The target is a helix-hairpin-helix DNA-binding motif class 1 domain-containing protein from Gammaproteobacteria: MARKTYTDAKGRIRHVRNDEVAAIVKQLGDYLIIGGYPEEHAKRYAQIAHTISRWPESIDALDKQDALNSLPGVGGTITSYLQEIVRTGTTAKFKDNQYGKPPPRSVLELTQIDRLGPKTAKMLYQEYGISSLKKLKTALKQGKLDTAKGIGKKMRQTILDYDG

The starting design is an 87-residue helical minibinder: SFFADLSPEGIEELRREFREELDEYLEEFERTGDSDALEAFLEKYLSLAYIDDEEFEALSDDQKDLYIDMSAELRKVRAYIERRKAQ

The site pairs positive charges, including target Lys43, Arg44 and Arg54, with nonpolar surface around Trp55 and Pro72. The binder meets it mainly through helix 3 (positions 53, 56 and 57) and helix 4 (positions in the 60s and 70s). All structures here are modeled, so every effect on binding is a prediction and none is a measurement. Edits always name binder residues, and each mutant is compared with the template, the best design so far.

We begin with p.Lys64Leu/p.Arg75His. Lys64 only grazes target His50, while Arg75 forms a salt bridge with target Glu57 and touches Leu62, Gln65, Ala67 and Ser70. The mutant comes out ahead in the prediction and becomes the template. Leu64 rests against target His50 and Arg54, and His75 hydrogen-bonds to the backbone of target Ser70. Trading lysine for leucine beside an arginine may relieve repulsion, but neither edit can be credited alone.

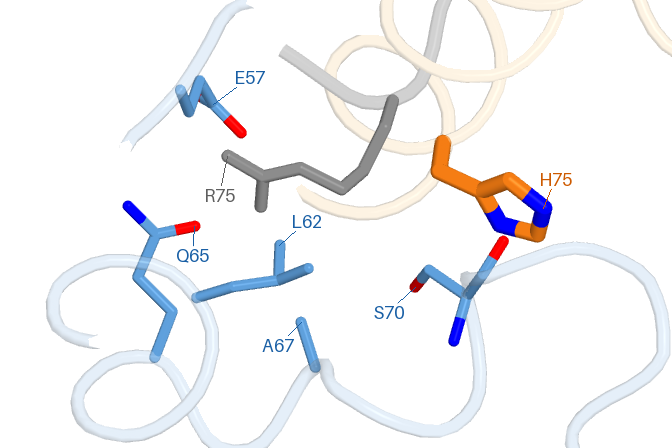
The p.Arg75His edit near target Glu57, Gln65 and Ser70, with the old side chain gray, the new one orange and target residues blue. These views use one predicted model apiece and draw its polar contacts as dashes; only those that persist from model to model count as bonds in the text.

In p.Phe56Ser/p.Lys76Arg, the outgoing phenylalanine lies against target Gln47 and His50, and the lysine against target Glu57. Predicted affinity falls sharply. The binder can no longer be placed reliably, so its new contacts are unknown. Loss of the aromatic ring is the likelier cause, since the other edit conserves charge.

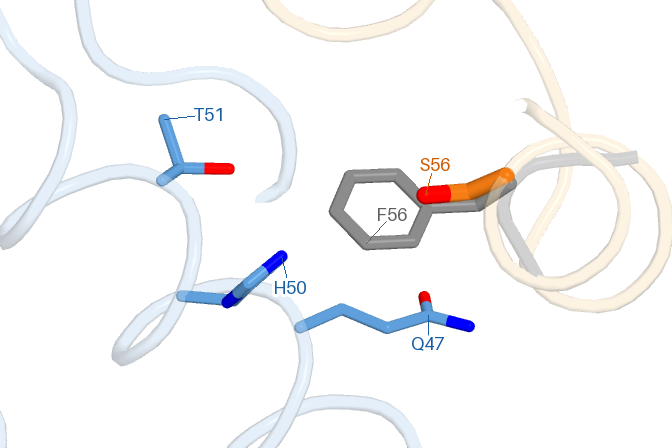
The p.Phe56Ser edit, laid onto the template's pose, with target Gln47, His50 and Thr51.

The mutant p.Leu64Tyr/p.His75Leu revisits the leucine touching target His50 and Arg54 and the histidine bonded to target Ser70. It scores below the template. Tyr64 adds hydrogen bonds to target Thr51, while Leu75 touches target Trp55 and Ser70 without the histidine's hydrogen bond. Binder Asp53 also loses target Gln47, and the losses may outweigh the gains.

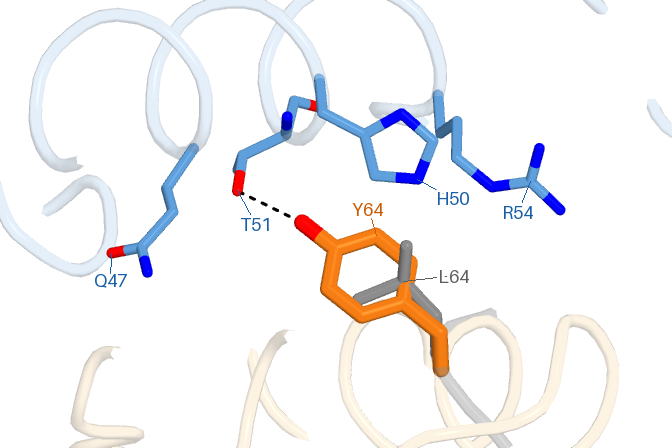
The p.Leu64Tyr edit among target Gln47, His50, Thr51 and Arg54.

Next is p.Asp65Arg/p.His75Gln. Asp65 forms salt bridges with target Arg12, Arg14 and Arg54, and His75 contacts target Ser70. The pair is predicted to be severely damaging, and no dependable binding arrangement emerges. An arginine facing arginines plausibly causes repulsion, though the glutamine may contribute.

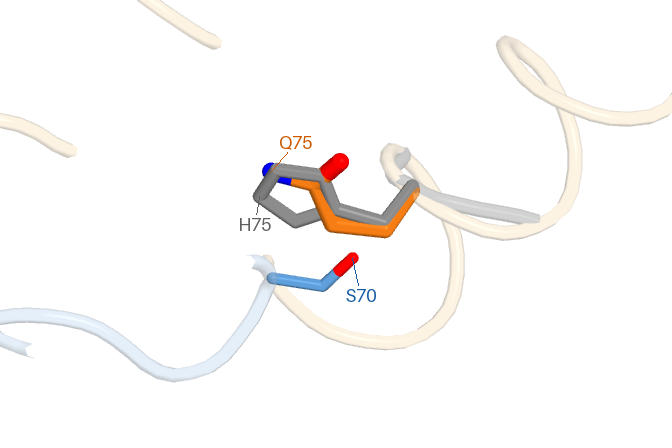
The p.His75Gln edit, laid onto the template's pose, beside target Ser70.

With p.Phe56Glu/p.Ile68Ala, we change the ring against target Gln47 and His50 and the isoleucine against target Thr51, Arg54 and Trp55. This mutant comes out far behind in the prediction. Its placement is uncertain, perhaps because both contacting helices lose nonpolar bulk at once.

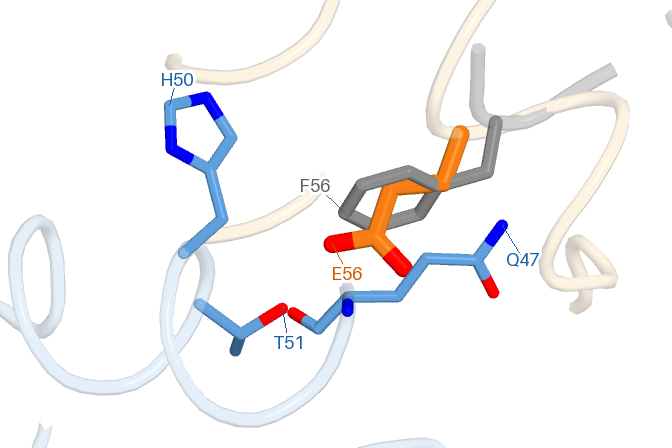
The p.Phe56Glu edit, laid onto the template's pose, near target Gln47, His50 and Thr51.

Now take p.Ala49Met/p.Ser71Ala. Ala49, in helix 2, has no consistent target contact, and Ser71 touches target Trp55. Predicted affinity rises, and both edits are kept. Met49 finds no steady partner, but Ala71 meets target Trp55 and Pro72. The binder also shifts, moving Phe56 from target His50 to Arg44 and Pro72. Alanine may suit the nonpolar patch better than serine, although an indirect effect of methionine remains possible.

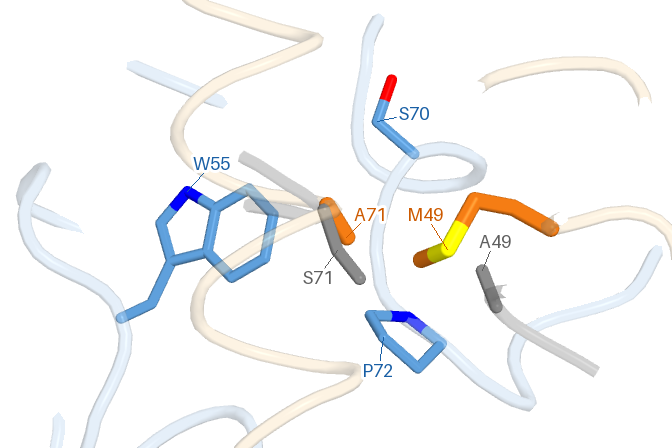
The p.Ala49Met/p.Ser71Ala edits, with target Trp55, Ser70 and Pro72.

The single edit p.Glu57Phe replaces a glutamate that has a salt bridge to target Arg44 and a backbone hydrogen bond to target Lys43. It is predicted to weaken binding. Phe57 lies against target Lys43, Ala46 and Gln47 but makes neither bond. Its bulk may also displace binder Phe56, which loses target Arg44 and Gly73.

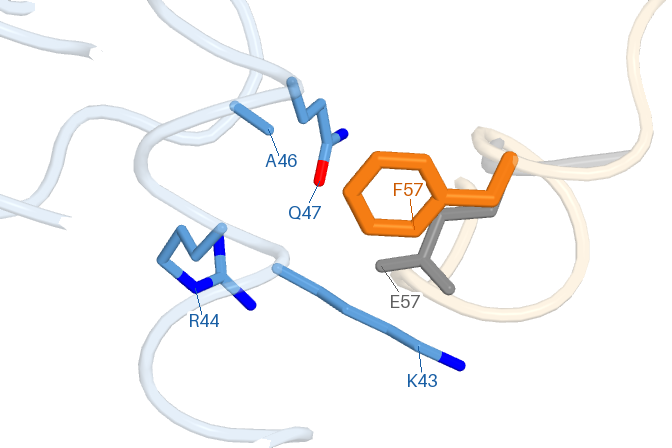
The p.Glu57Phe edit with target Lys43, Arg44, Ala46 and Gln47, the old binder laid onto the new pose.

Consider p.Phe56Gln/p.Arg78Gln. Phe56 now sits among target Arg44, Gln47, Pro72 and Gly73, whereas Arg78 has no lasting target contact. The mutant scores far below the template. Gln56 hydrogen-bonds to target Thr51, and Gln78 remains unengaged. The polar bond probably cannot replace the ring's broad packing.

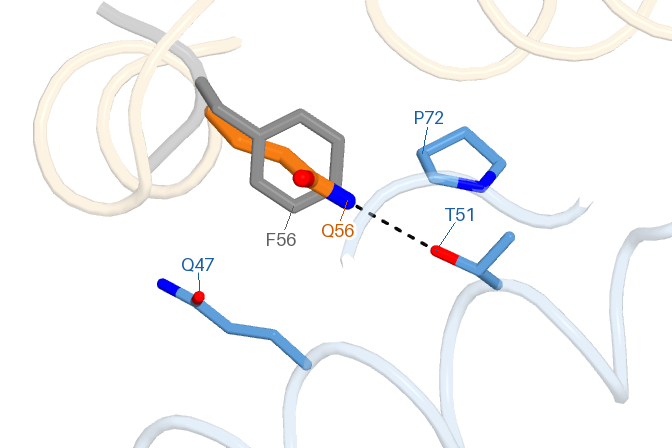
The p.Phe56Gln edit with target Gln47, Thr51 and Pro72, the old binder laid onto the new pose.

In p.Leu64Ser/p.His75Tyr, the leucine starts against target Gln47 and His50. The histidine, since the shift, touches target Trp55 and Leu62 and hydrogen-bonds to target Glu57 and Gln65. Predicted affinity falls steeply, and the model settles on no convincing complex. Serine may offer too little surface, tyrosine may be too large, or both.

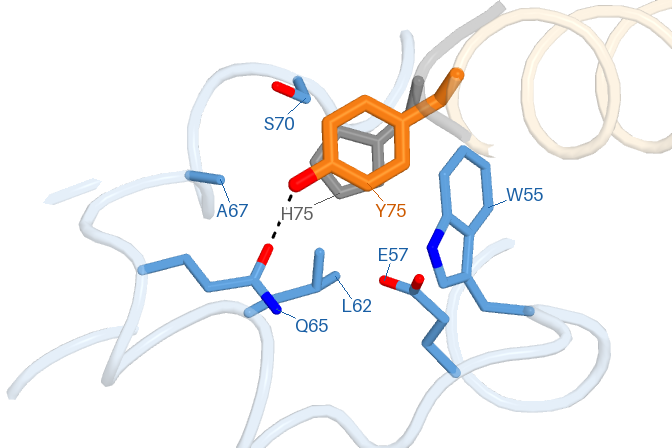
The p.His75Tyr edit near target Trp55, Glu57, Leu62 and Gln65.

The edit p.Glu57Lys reverses the charge paired with target Arg44. It is predicted to weaken binding greatly. Lys57 finds a salt bridge with target Glu40 and touches target Lys43, while binder Phe56 loses target Arg44. Repulsion from the nearby positive residues likely outweighs the new bridge.

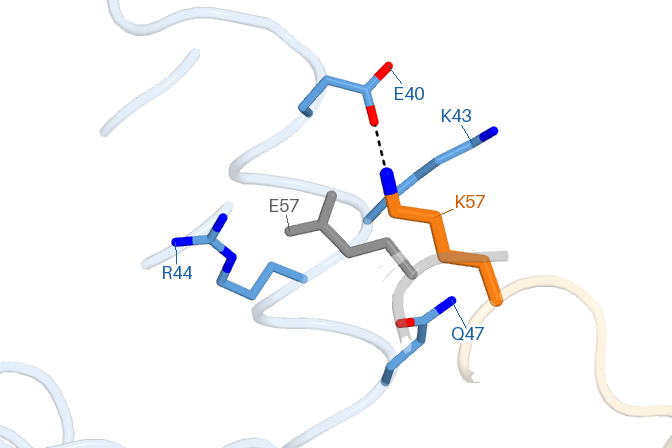
The p.Glu57Lys edit among target Glu40, Lys43, Arg44 and Gln47.

With p.Phe56Leu, only the ring contacting target Arg44, Gln47, Pro72 and Gly73 changes. The mutant comes out behind in the prediction. Leu56 retains just Gln47 and Pro72 of those partners, suggesting that the ring's size and flat shape matter as well as its hydrophobicity.

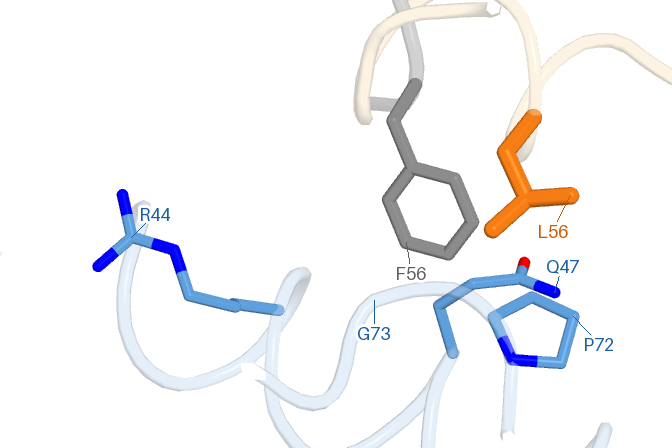
The p.Phe56Leu edit with target Arg44, Gln47, Pro72 and Gly73.

The edit p.Asp53Gln neutralizes another salt-bridge partner of target Arg44. It is predicted to be highly damaging. Gln53 merely brushes target Arg44 and Gln47, and binder Phe56 loses contacts too. The aspartate's bridge probably helps hold helix 3 in position.

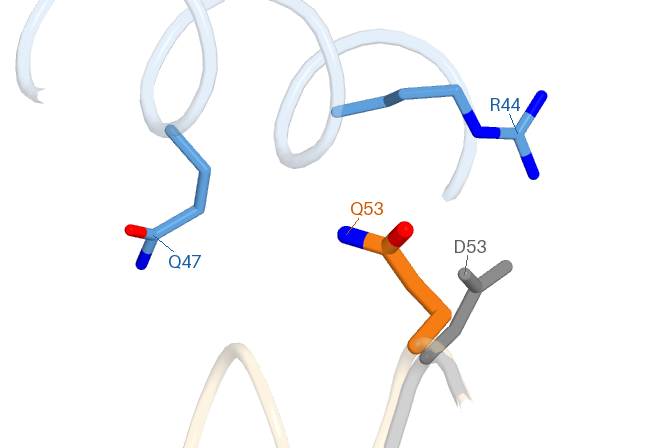
The p.Asp53Gln edit with target Arg44 and Gln47, the old binder laid onto the new pose.

Turn to p.Asp65Glu/p.Ala71Val. Asp65 pairs with target Lys10 and Arg54 and hydrogen-bonds to target His50, while Ala71 touches target Trp55 and Pro72. This mutant scores far below the template. Glu65 exchanges target Arg54 for Arg12, and Val71 loses target Pro72. Both edits add bulk, so a close fit may be disturbed at either position.

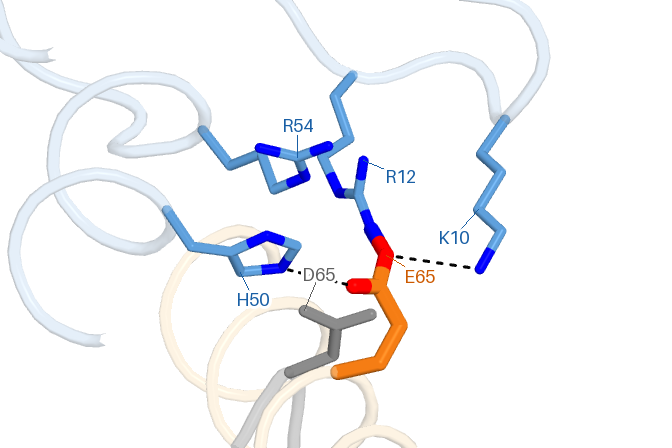
The p.Asp65Glu edit among target Lys10, Arg12, His50 and Arg54.

The mutant p.Glu57Ile returns to the glutamate bonded to target Lys43 and Arg44. It is predicted to strengthen binding and becomes the template. Ile57 gives up the salt bridge but leans on target Lys43 and makes backbone hydrogen bonds to both Lys43 and Gln47. Binder Asp69 gains a bridge to target Arg54. Unlike phenylalanine or lysine here, isoleucine leaves the contacts of binder Phe56 intact, which may explain the difference.

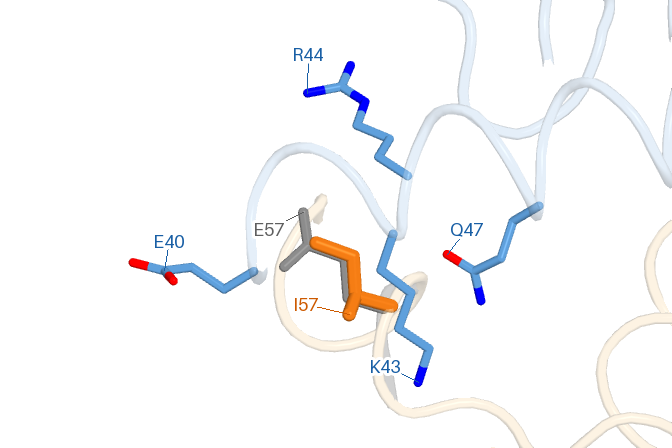
The p.Glu57Ile edit near target Glu40, Lys43, Arg44 and Gln47.

Then p.Asp69Trp replaces that newly bridged partner of target Arg54. Predicted affinity falls. Trp69 makes no persistent target contact, so the edit appears to surrender a charge pair without gaining packing of its own.

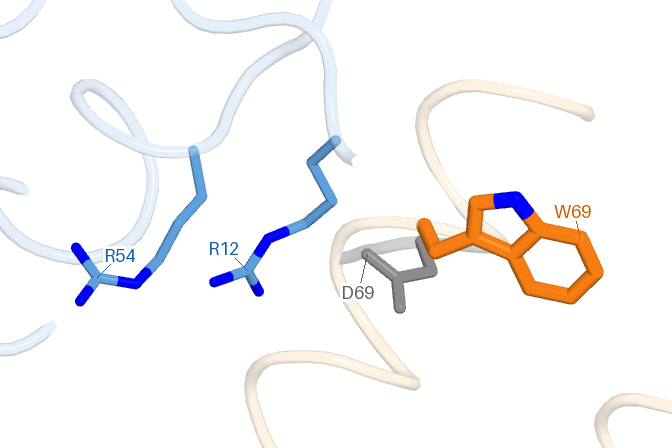
The p.Asp69Trp edit beside target Arg12 and Arg54.

The edit p.Leu42Val shortens a helix 2 residue with no regular target contact. It is predicted to be advantageous and is kept. Val42 also stays off the interface, while binder Phe56 gains contact with target Ile48. An adjustment within the binder is possible, but the contacts do not establish the cause.

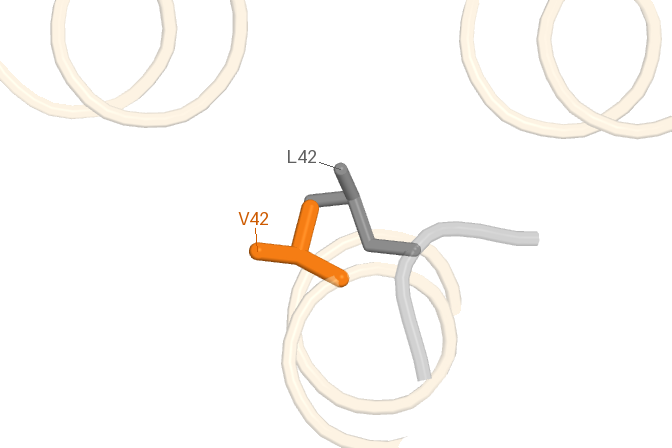
The p.Leu42Val edit, with no target residue close enough to draw.

The best design overall carries p.Leu42Val/p.Ala49Met/p.Glu57Ile/p.Lys64Leu/p.Ser71Ala/p.Arg75His and comes out far ahead of the start in the prediction, with a confidently modeled interface: SFFADLSPEGIEELRREFREELDEYLEEFERTGDSDALEAFVEKYLSLMYIDDEEFIALSDDQLDLYIDMAAELHKVRAYIERRKAQ

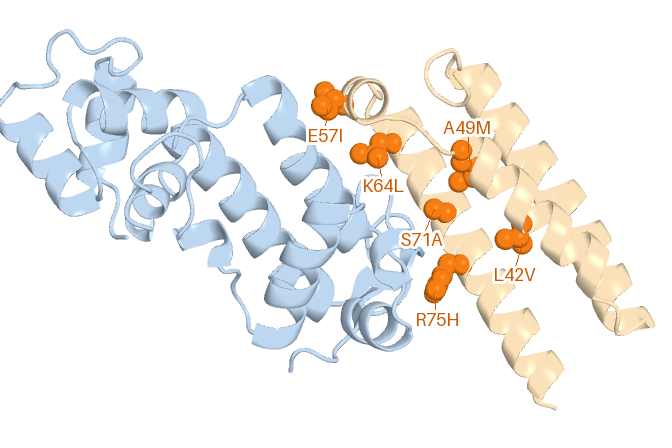
The final complex, with the target pale blue, the binder pale orange and side chains that differ from the start as orange spheres.

On binder helix 3, the predictions favor an aspartate at 53 to pair with target Arg44, and a phenylalanine at 56 spanning target Arg44, Gln47, Ile48, Pro72 and Gly73. At 57 they favor isoleucine against target Lys43. Single edits support each of these choices.

On helix 4, they favor aspartates at 65 and 69 facing target Arg54, leucine at 64 against target Gln47 and His50, and Ile68, Ala71 and His75 around target Trp55. Apart from Asp69, these preferences rest on paired edits and are less certain. The changes to avoid are removing the ring at 56, neutralizing 53 or 69, and placing positive charge opposite the target's lysines and arginines. Shrinking 64 or 68 and enlarging 65 or 71 also look unfavorable, though none of these changes is examined alone.